User: A methionine near the C-terminus of my target, a DUF1127 domain-containing protein from Celeribacter, sits among a cluster of side chains from an 88-residue minibinder.

Target: MATFNQHLAARPSLFDGLNARFNALRSAVQHGLAQRAEANRVFAELAVMTDAELSDIGISRNSIRDIAREAGRMV

Starting binder: SNEGVSALFVQVTQNIIAKMEKHIAKGKREYGQDLSEYEGTVEYIKALLKEFTPESVLEAFAIALKSFAKLMKEQEPVERAARARNGQ

Folding the sequences together gives this model.
């Protein structure tokens, strides 16, 4: 008794390709959310500091938003 | 990639470390305080900066901000009490 296709190599299917694309999209969204969360966290931490405290560490209050945005880009 | 590390965060974190070390040294010298918790935190922040990845630098920055604020909050009344005693 011979079976016809017992040794067919597994091939990527359209479902594998679609799953990979979906997972890539999910990962990109999660990464963007992580970047936004980090920017928001840094902004909140700097925003509660006094002008004197910010000046002590070399930051002007006018630059907090840009600094926070830059922190998000580092994620 | 270390190409993503902003020099700003390294510089600000180093500024915070310098200020923490100054206040730690003063607290130990002038008030006899045990500030070993803060000394350990400073060494941890330095180690994170040495790793020099985006993640480690951001963590160093966050810990430095929090620890500096805590140290200043603790040192203000100690300095005020010492000045009142010495200036009276």
């Amino acid at each position: 008794m011979a079976t016809f296709n017992q040794h067919l190599a597994a091939r990527p299917s359209l479902f594998d390709g679609l799953n990979a694309r979906f997972n890539a999209l999910r990962s990109a969204v999660q990464h963007g959310l992580a970047q936004r969360a980090e920017a928001n966290r840094v902004f909140a931490e700097l925003a509660v500091m006094t002008d004197a405290e910010l000046s002590d560490i070399g930051i002007s209050r006018n630059s907090i938003r840009d600094i926070a945005r830059e922190a998000g880009r580092m994620v | 990639s270390n190409e993503g590390v902003s020099a700003l965060f390294v510089q600000v974190t180093q500024n915070i470390i310098a200020k923490m070390e100054k206040h730690i040294a003063k607290g130990k010298r002038e008030y006899g305080q045990d500030l070993s918790e803060y000394e350990g935190t400073v060494e941890y922040i330095k180690a994170l900066l040495k790793e020099f990845t985006p993640e480690s630098v951001l963590e160093a920055f966050a810990i430095a901000l929090k620890s500096f604020a805590k140290l200043m909050k603790e040192q203000e009344p100690v300095e005020r009490a010492a000045r009142a005693r010495n200036g009276q």

How is the interface arranged around it?

Reply: That is target Met74, which meets Phe9 on the binder's first helix and Pro54, Val57 and Leu58 on its third. The first helix also covers target Ile57, Ile59 and Ile67, while the third runs past target Val42, Leu46 and Met49. All structures and binding outcomes here are predicted, not measured.

User: What does F68Y do in the binder's third helix?

Reply: It is predicted to strengthen binding. Phe68 rests against target Ile57, and Tyr68 does the same. The added hydroxyl may suit the polar surroundings near target Asp56, though the unchanged contact doesn't establish that. This variant becomes the template, the design on which further mutations are made.

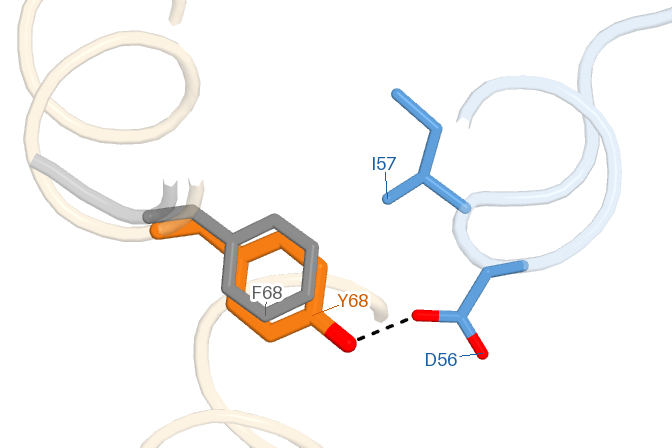
F68Y beside target Asp56 and Ile57, with the old side chain gray, the new one orange and target residues blue. Dashes in these pictures mark polar contacts in a single prediction; the text follows the consensus of the predictions, so the two can differ.

User: What about F9H, in the first helix?

Reply: The predicted effect is strongly negative. Phe9 lies against target Ile67, Glu70, Ala71 and Met74. His9 keeps those neighbors and hydrogen-bonds to the backbone of Ile67, but burying a polar ring in this largely hydrophobic patch probably costs more than the bond repays. Binder Lys66 also comes near the similarly charged target Arg41.

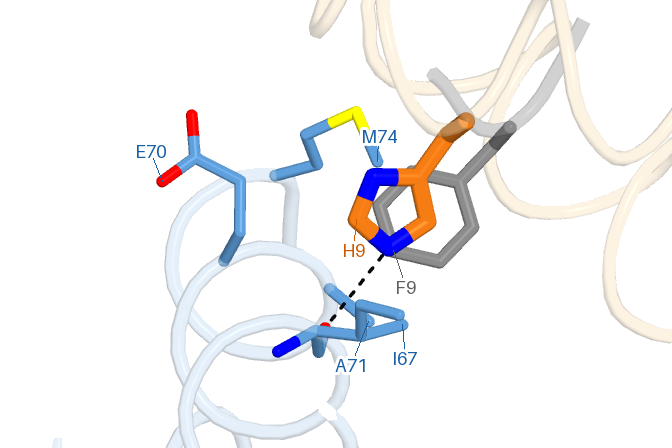
F9H among target Ile67, Glu70, Ala71 and Met74.

User: And F61L, in the third helix?

Reply: This is expected to reduce affinity sharply. Phe61 only grazes target Val42 and Leu46, and Leu61 has no consistent partner. Binder Pro54 and Val57 also lose target Met74, and binder Ser6 no longer rests on target Glu70, so the ring may help seat the binder as a whole. The template keeps Phe61.

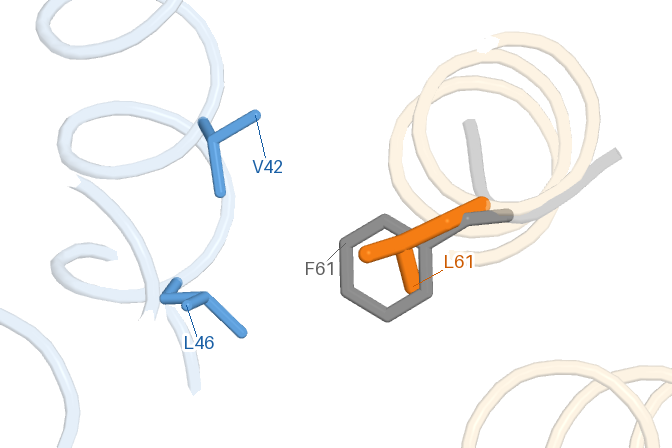
F61L with target Val42 and Leu46.

User: How does F9L compare with the template?

Reply: Predicted binding is about the same. Leu9 retains target Ile67, Glu70 and Ala71 but gives up Met74. Elsewhere, binder Phe61 gains target Ile67, and binder Leu58 trades target Glu38 for Val75. An aromatic ring seems dispensable at position 9, but the mutation isn't carried forward.

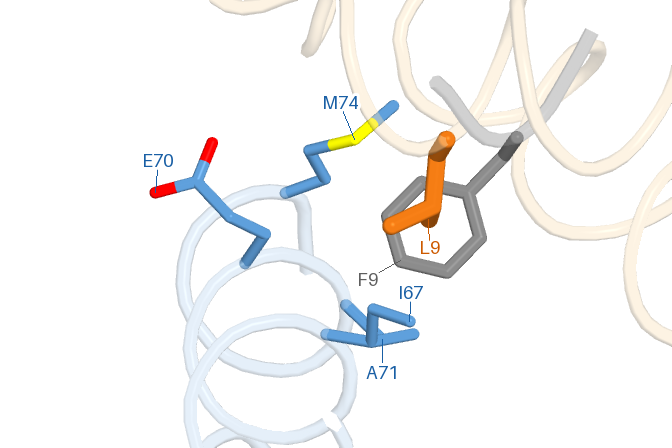
F9L alongside target Ile67, Glu70, Ala71 and Met74.

User: What happens with F9Y?

Reply: It is predicted to weaken binding greatly. Whereas Phe9 nestles among target Ile67, Glu70, Ala71 and Met74, this variant can't be placed reliably, so its contacts are unknown. Plausibly the patch has neither room nor a suitable partner for the hydroxyl.

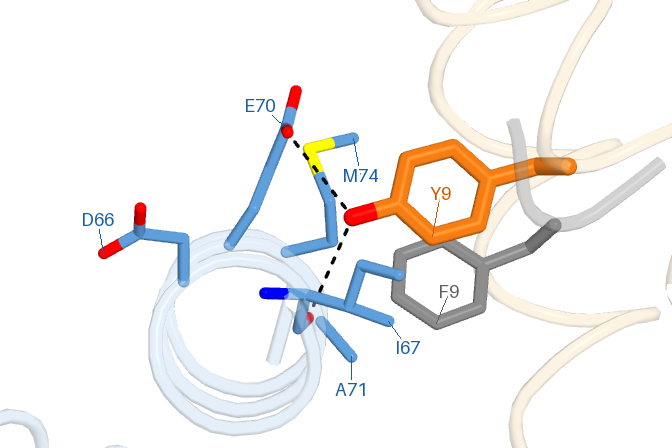
F9Y with target Asp66, Ile67, Glu70, Ala71 and Met74.

User: How does L65M fare, in the third helix?

Reply: Affinity is expected to fall. Leu65 touches target Leu46 and Met49, and Met65 extends that reach to Glu45 and Ile57, while binder Leu58 loses target Glu38. The contacts don't readily explain the decline, and they show that touching more of the target need not help.

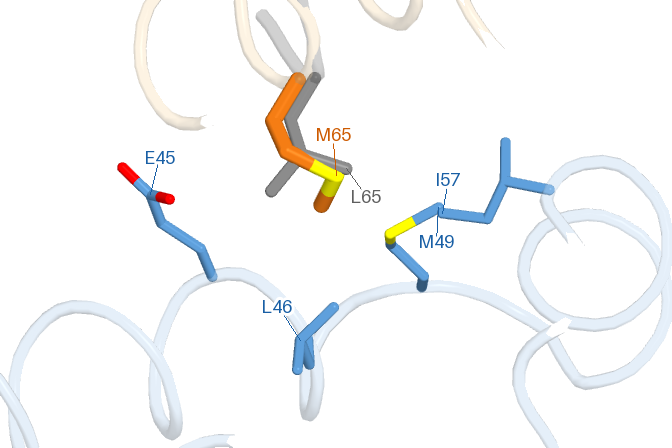
L65M near target Glu45, Leu46, Met49 and Ile57.

User: And L58K, on the same helix?

Reply: A large loss of affinity is predicted. Leu58 fits against target Glu38, Ala71 and Met74, but with lysine no dependable bound arrangement emerges. Although Glu38 offers an opposite charge, the likely problem is putting a charged group where Ala71 and Met74 present a nonpolar surface.

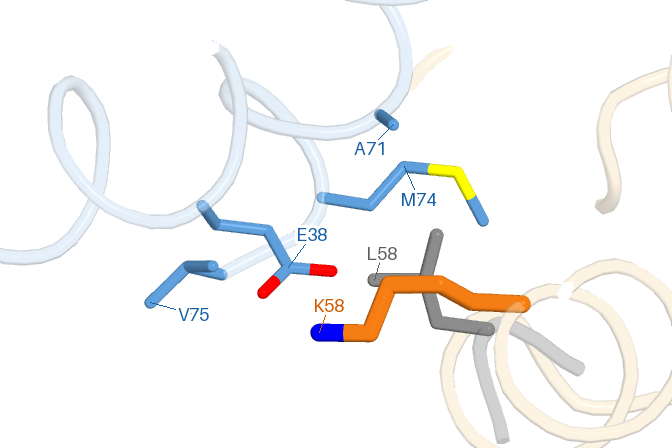
L58K with target Glu38, Ala71, Met74 and Val75.

User: What does S6H do, in the loop before the first helix?

Reply: Its predicted effect is heavily negative. In the template, binder Ser6 sits against target Glu70 and hydrogen-bonds to it. The histidine variant's placement is too uncertain to read contacts from, but a bulky ring may be unable to reproduce that close approach.

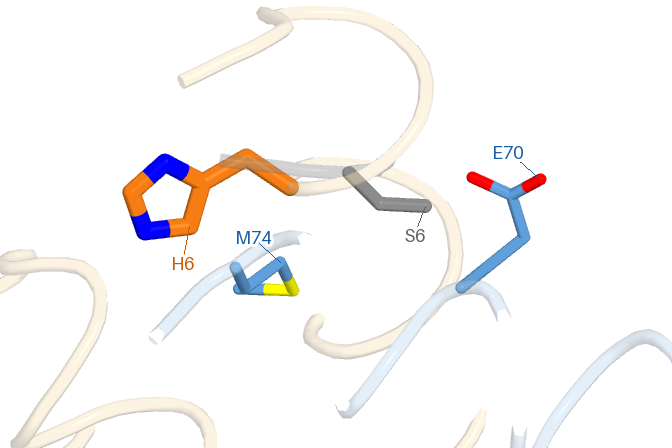
S6H next to target Glu70 and Met74.

User: What about L58M?

Reply: It is expected to reduce affinity substantially. Met58 keeps target Ala71 and Met74 but loses Glu38. Binder Ser6 parts from target Glu70, and binder Leu8 from target Ile67, despite gains farther along the third helix. Taken with the lysine result, this suggests that leucine's branched shape matters as well as its hydrophobicity.

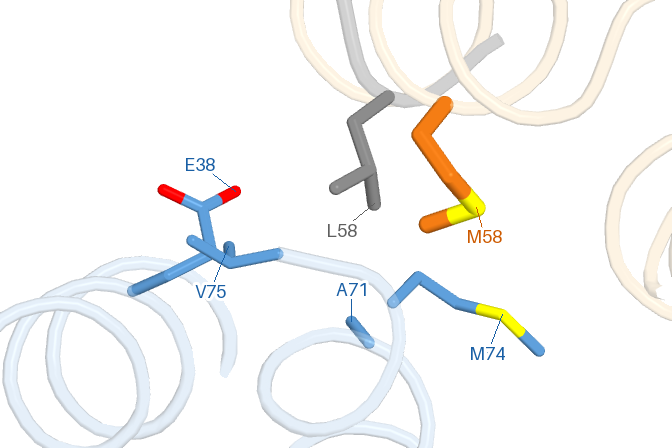
L58M among target Glu38, Ala71, Met74 and Val75.

User: How does V12F turn out, in the first helix?

Reply: The predicted effect is neutral. Val12 contacts target Ile57 and Ile59, whereas Phe12 contacts Ile59 and Ile67. Binder Leu8 loses target Ile67, and binder Ser6 loses its hydrogen bond to target Glu70, so the ring seems to rearrange the interface without net benefit. Val12 stays.

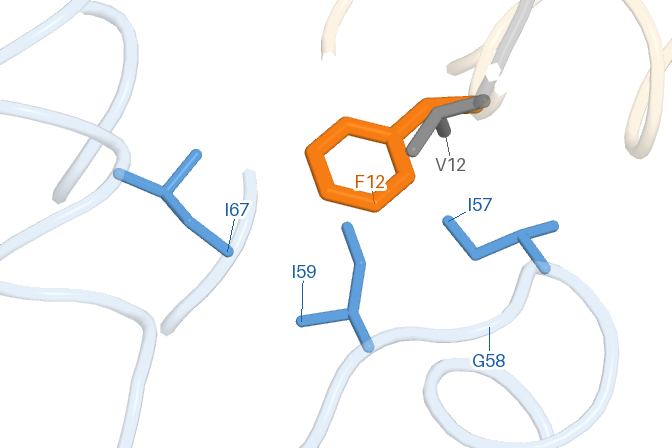
V12F beside target Ile57, Gly58, Ile59 and Ile67.

User: And L65I?

Reply: Little change in affinity is expected. Ile65 holds on to target Met49 and lets go of Leu46, which suggests that leucine's contact with Leu46 contributes little. The template still carries only F68Y.

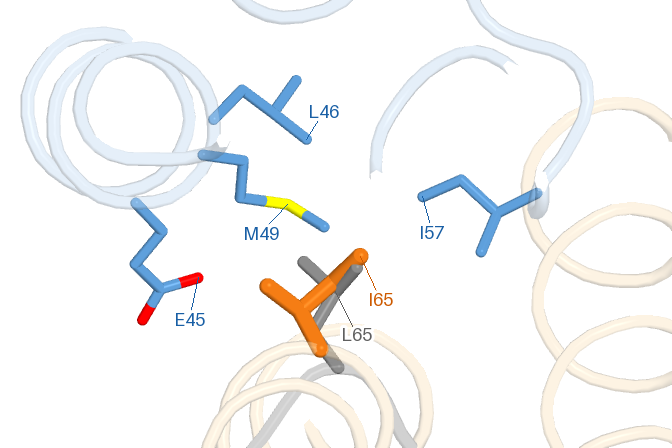
L65I with target Glu45, Leu46, Met49 and Ile57.

User: What happens with F9V?

Reply: It is expected to enhance affinity. Val9 keeps target Glu70, Ala71 and Met74, leaving Ile67 to be picked up by binder Val12. Binder Ser6 gains target Met74, and binder Leu58 exchanges target Glu38 for Val75. A compact nonpolar residue may let its neighbors settle closer, which fits leucine being tolerated and the more polar rings faring badly. The template becomes F9V/F68Y.

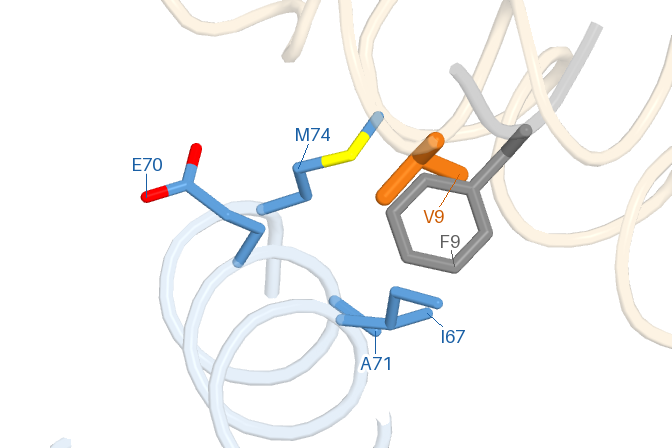
F9V against target Ile67, Glu70, Ala71 and Met74.

User: How does F61I fare on that template?

Reply: Binding is predicted to hold steady. Phe61 now lies against target Val42 and Ile67, while Ile61 merely brushes Ile67. Binder Leu58 regains target Glu38, but the contacts don't clearly explain why isoleucine is tolerated here when leucine isn't on the earlier template. Phe61 remains.

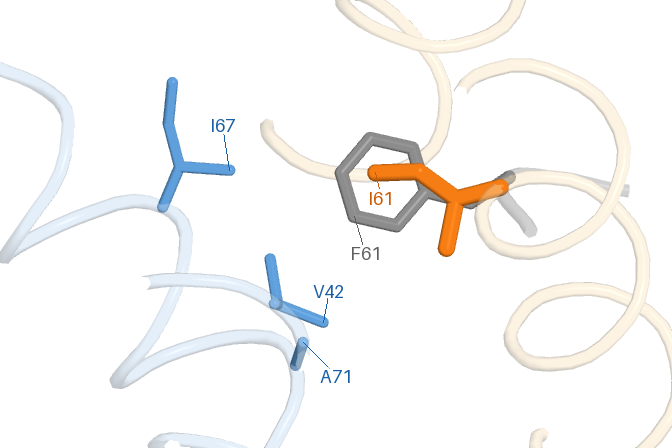
F61I near target Val42, Ile67 and Ala71.

User: What about G4D, in the binder's N-terminal loop?

Reply: It makes no appreciable difference to predicted binding. Glycine and aspartate both just skim target Met74, so the charge probably stays in solvent. Binder Asn15 gains target Ile57 and binder Tyr68 stops leaning on target Asp56. The mutation isn't kept.

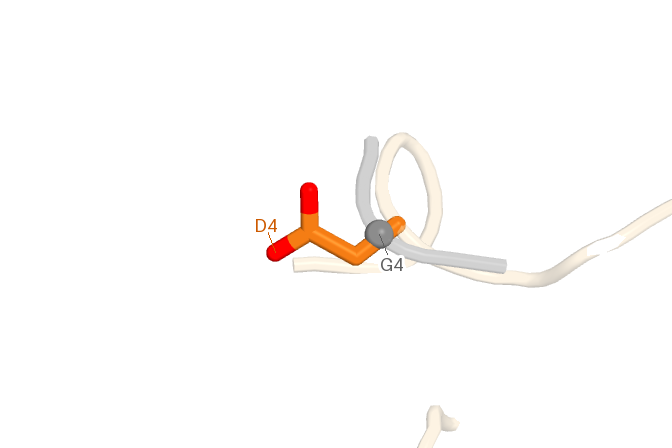
G4D, with no target residue close enough to be drawn.

User: And L8I, in the first helix?

Reply: Expected affinity is essentially unchanged. Leu8 lies across target Asp66, Ile67 and Glu70, whereas Ile8 makes only glancing contact with Ile67 and Glu70. Binder Val12 loses target Ile67, perhaps offset by binder Asn15 and Tyr68 reaching target Ile57 and Glu53, respectively. The template keeps Leu8.

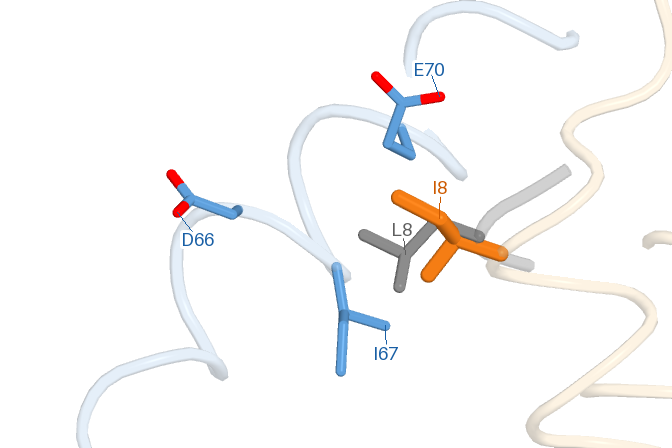
L8I alongside target Asp66, Ile67 and Glu70.

User: What does L65R do?

Reply: The predicted effect is positive. In this template Leu65 touches target Glu45 and Leu46. Arg65 lies along target Val42 and Leu46 and forms a salt bridge with Glu45, which leucine, isoleucine and methionine cannot do. That pairing apparently outweighs the nearby positive charge of target Arg41. Binder Leu58 also regains target Glu38, and binder Tyr68 shifts its packing from target Asp56 to Glu53. L65R joins the template.

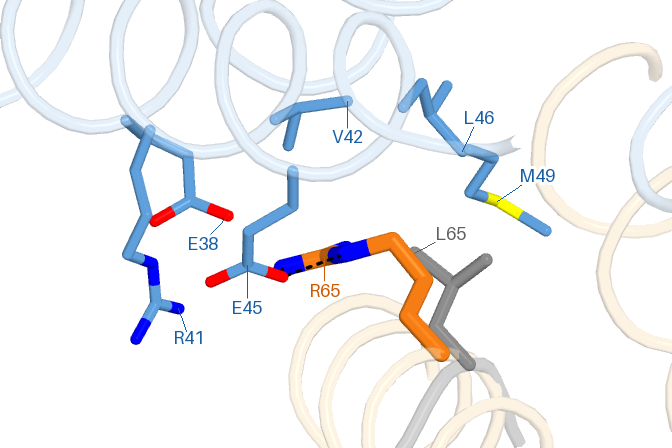
L65R among target Glu38, Arg41, Val42, Glu45, Leu46 and Met49.

User: How does F61L behave with Val9 and Arg65 in the binder?

Reply: It is predicted to weaken binding, though less severely than before. Phe61 contacts target Val42, Ile67 and Ala71, while Leu61 scarcely reaches Val42 and Ala71. Binder Val12 loses target Ile59, and binder Arg65 slips from target Val42 toward Glu45. Leucine seems to fit this space poorly, although isoleucine's neutral result means size alone isn't the reason.

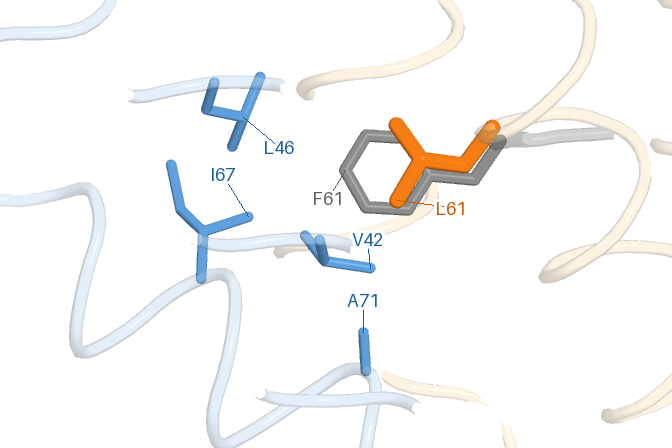
F61L with target Val42, Leu46, Ile67 and Ala71.

User: Which design comes out best overall?

Reply: The F9V/L65R/F68Y variant, which is predicted to bind far better than the starting design and has a confidently modelled interface.

Its sequence: SNEGVSALVVQVTQNIIAKMEKHIAKGKREYGQDLSEYEGTVEYIKALLKEFTPESVLEAFAIARKSYAKLMKEQEPVERAARARNGQ

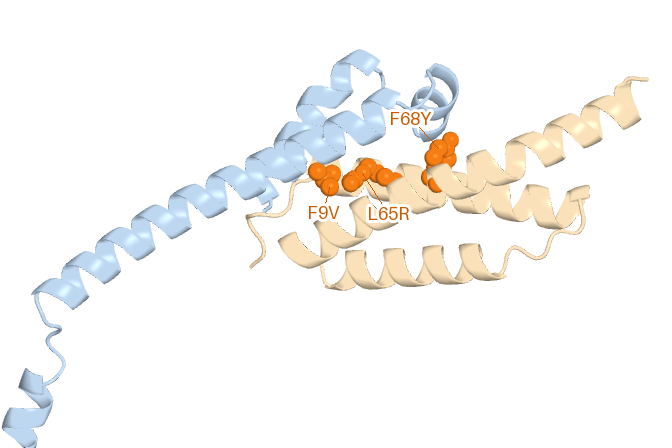
The whole complex, with the target pale blue, the binder pale orange and the F9V/L65R/F68Y side chains as orange spheres.

User: So what does this target want from a binder?

Reply: The predictions favor a closely fitted hydrophobic center with polar partners around it. At target Ala71 and Met74, that means a compact nonpolar residue at binder position 9, preferably valine, and leucine at 58, with binder Pro54 and Val57 also covering Met74. Binder Phe61 spans target Val42, Ile67 and Ala71, with isoleucine tolerated in its place. Nonpolar residues at binder positions 8, 12 and 16 cover the target's isoleucines, and 8 and 12 allow some variation in shape.

Around that center, the target's acidic residues supply the partners. Binder Ser6 hydrogen-bonds to target Glu70, and binder Arg65 pairs with target Glu45. Binder Tyr68 rests on target Met49, Glu53 and Ile57 while hydrogen-bonding to Asp56, as does binder His23. Binder Asn15 and Lys19 bond to the target backbone at Ile57 and Asp56, respectively.

The predictions disfavor histidine or tyrosine at binder position 9, histidine at 6, lysine or methionine at 58, leucine at 61 and methionine at 65.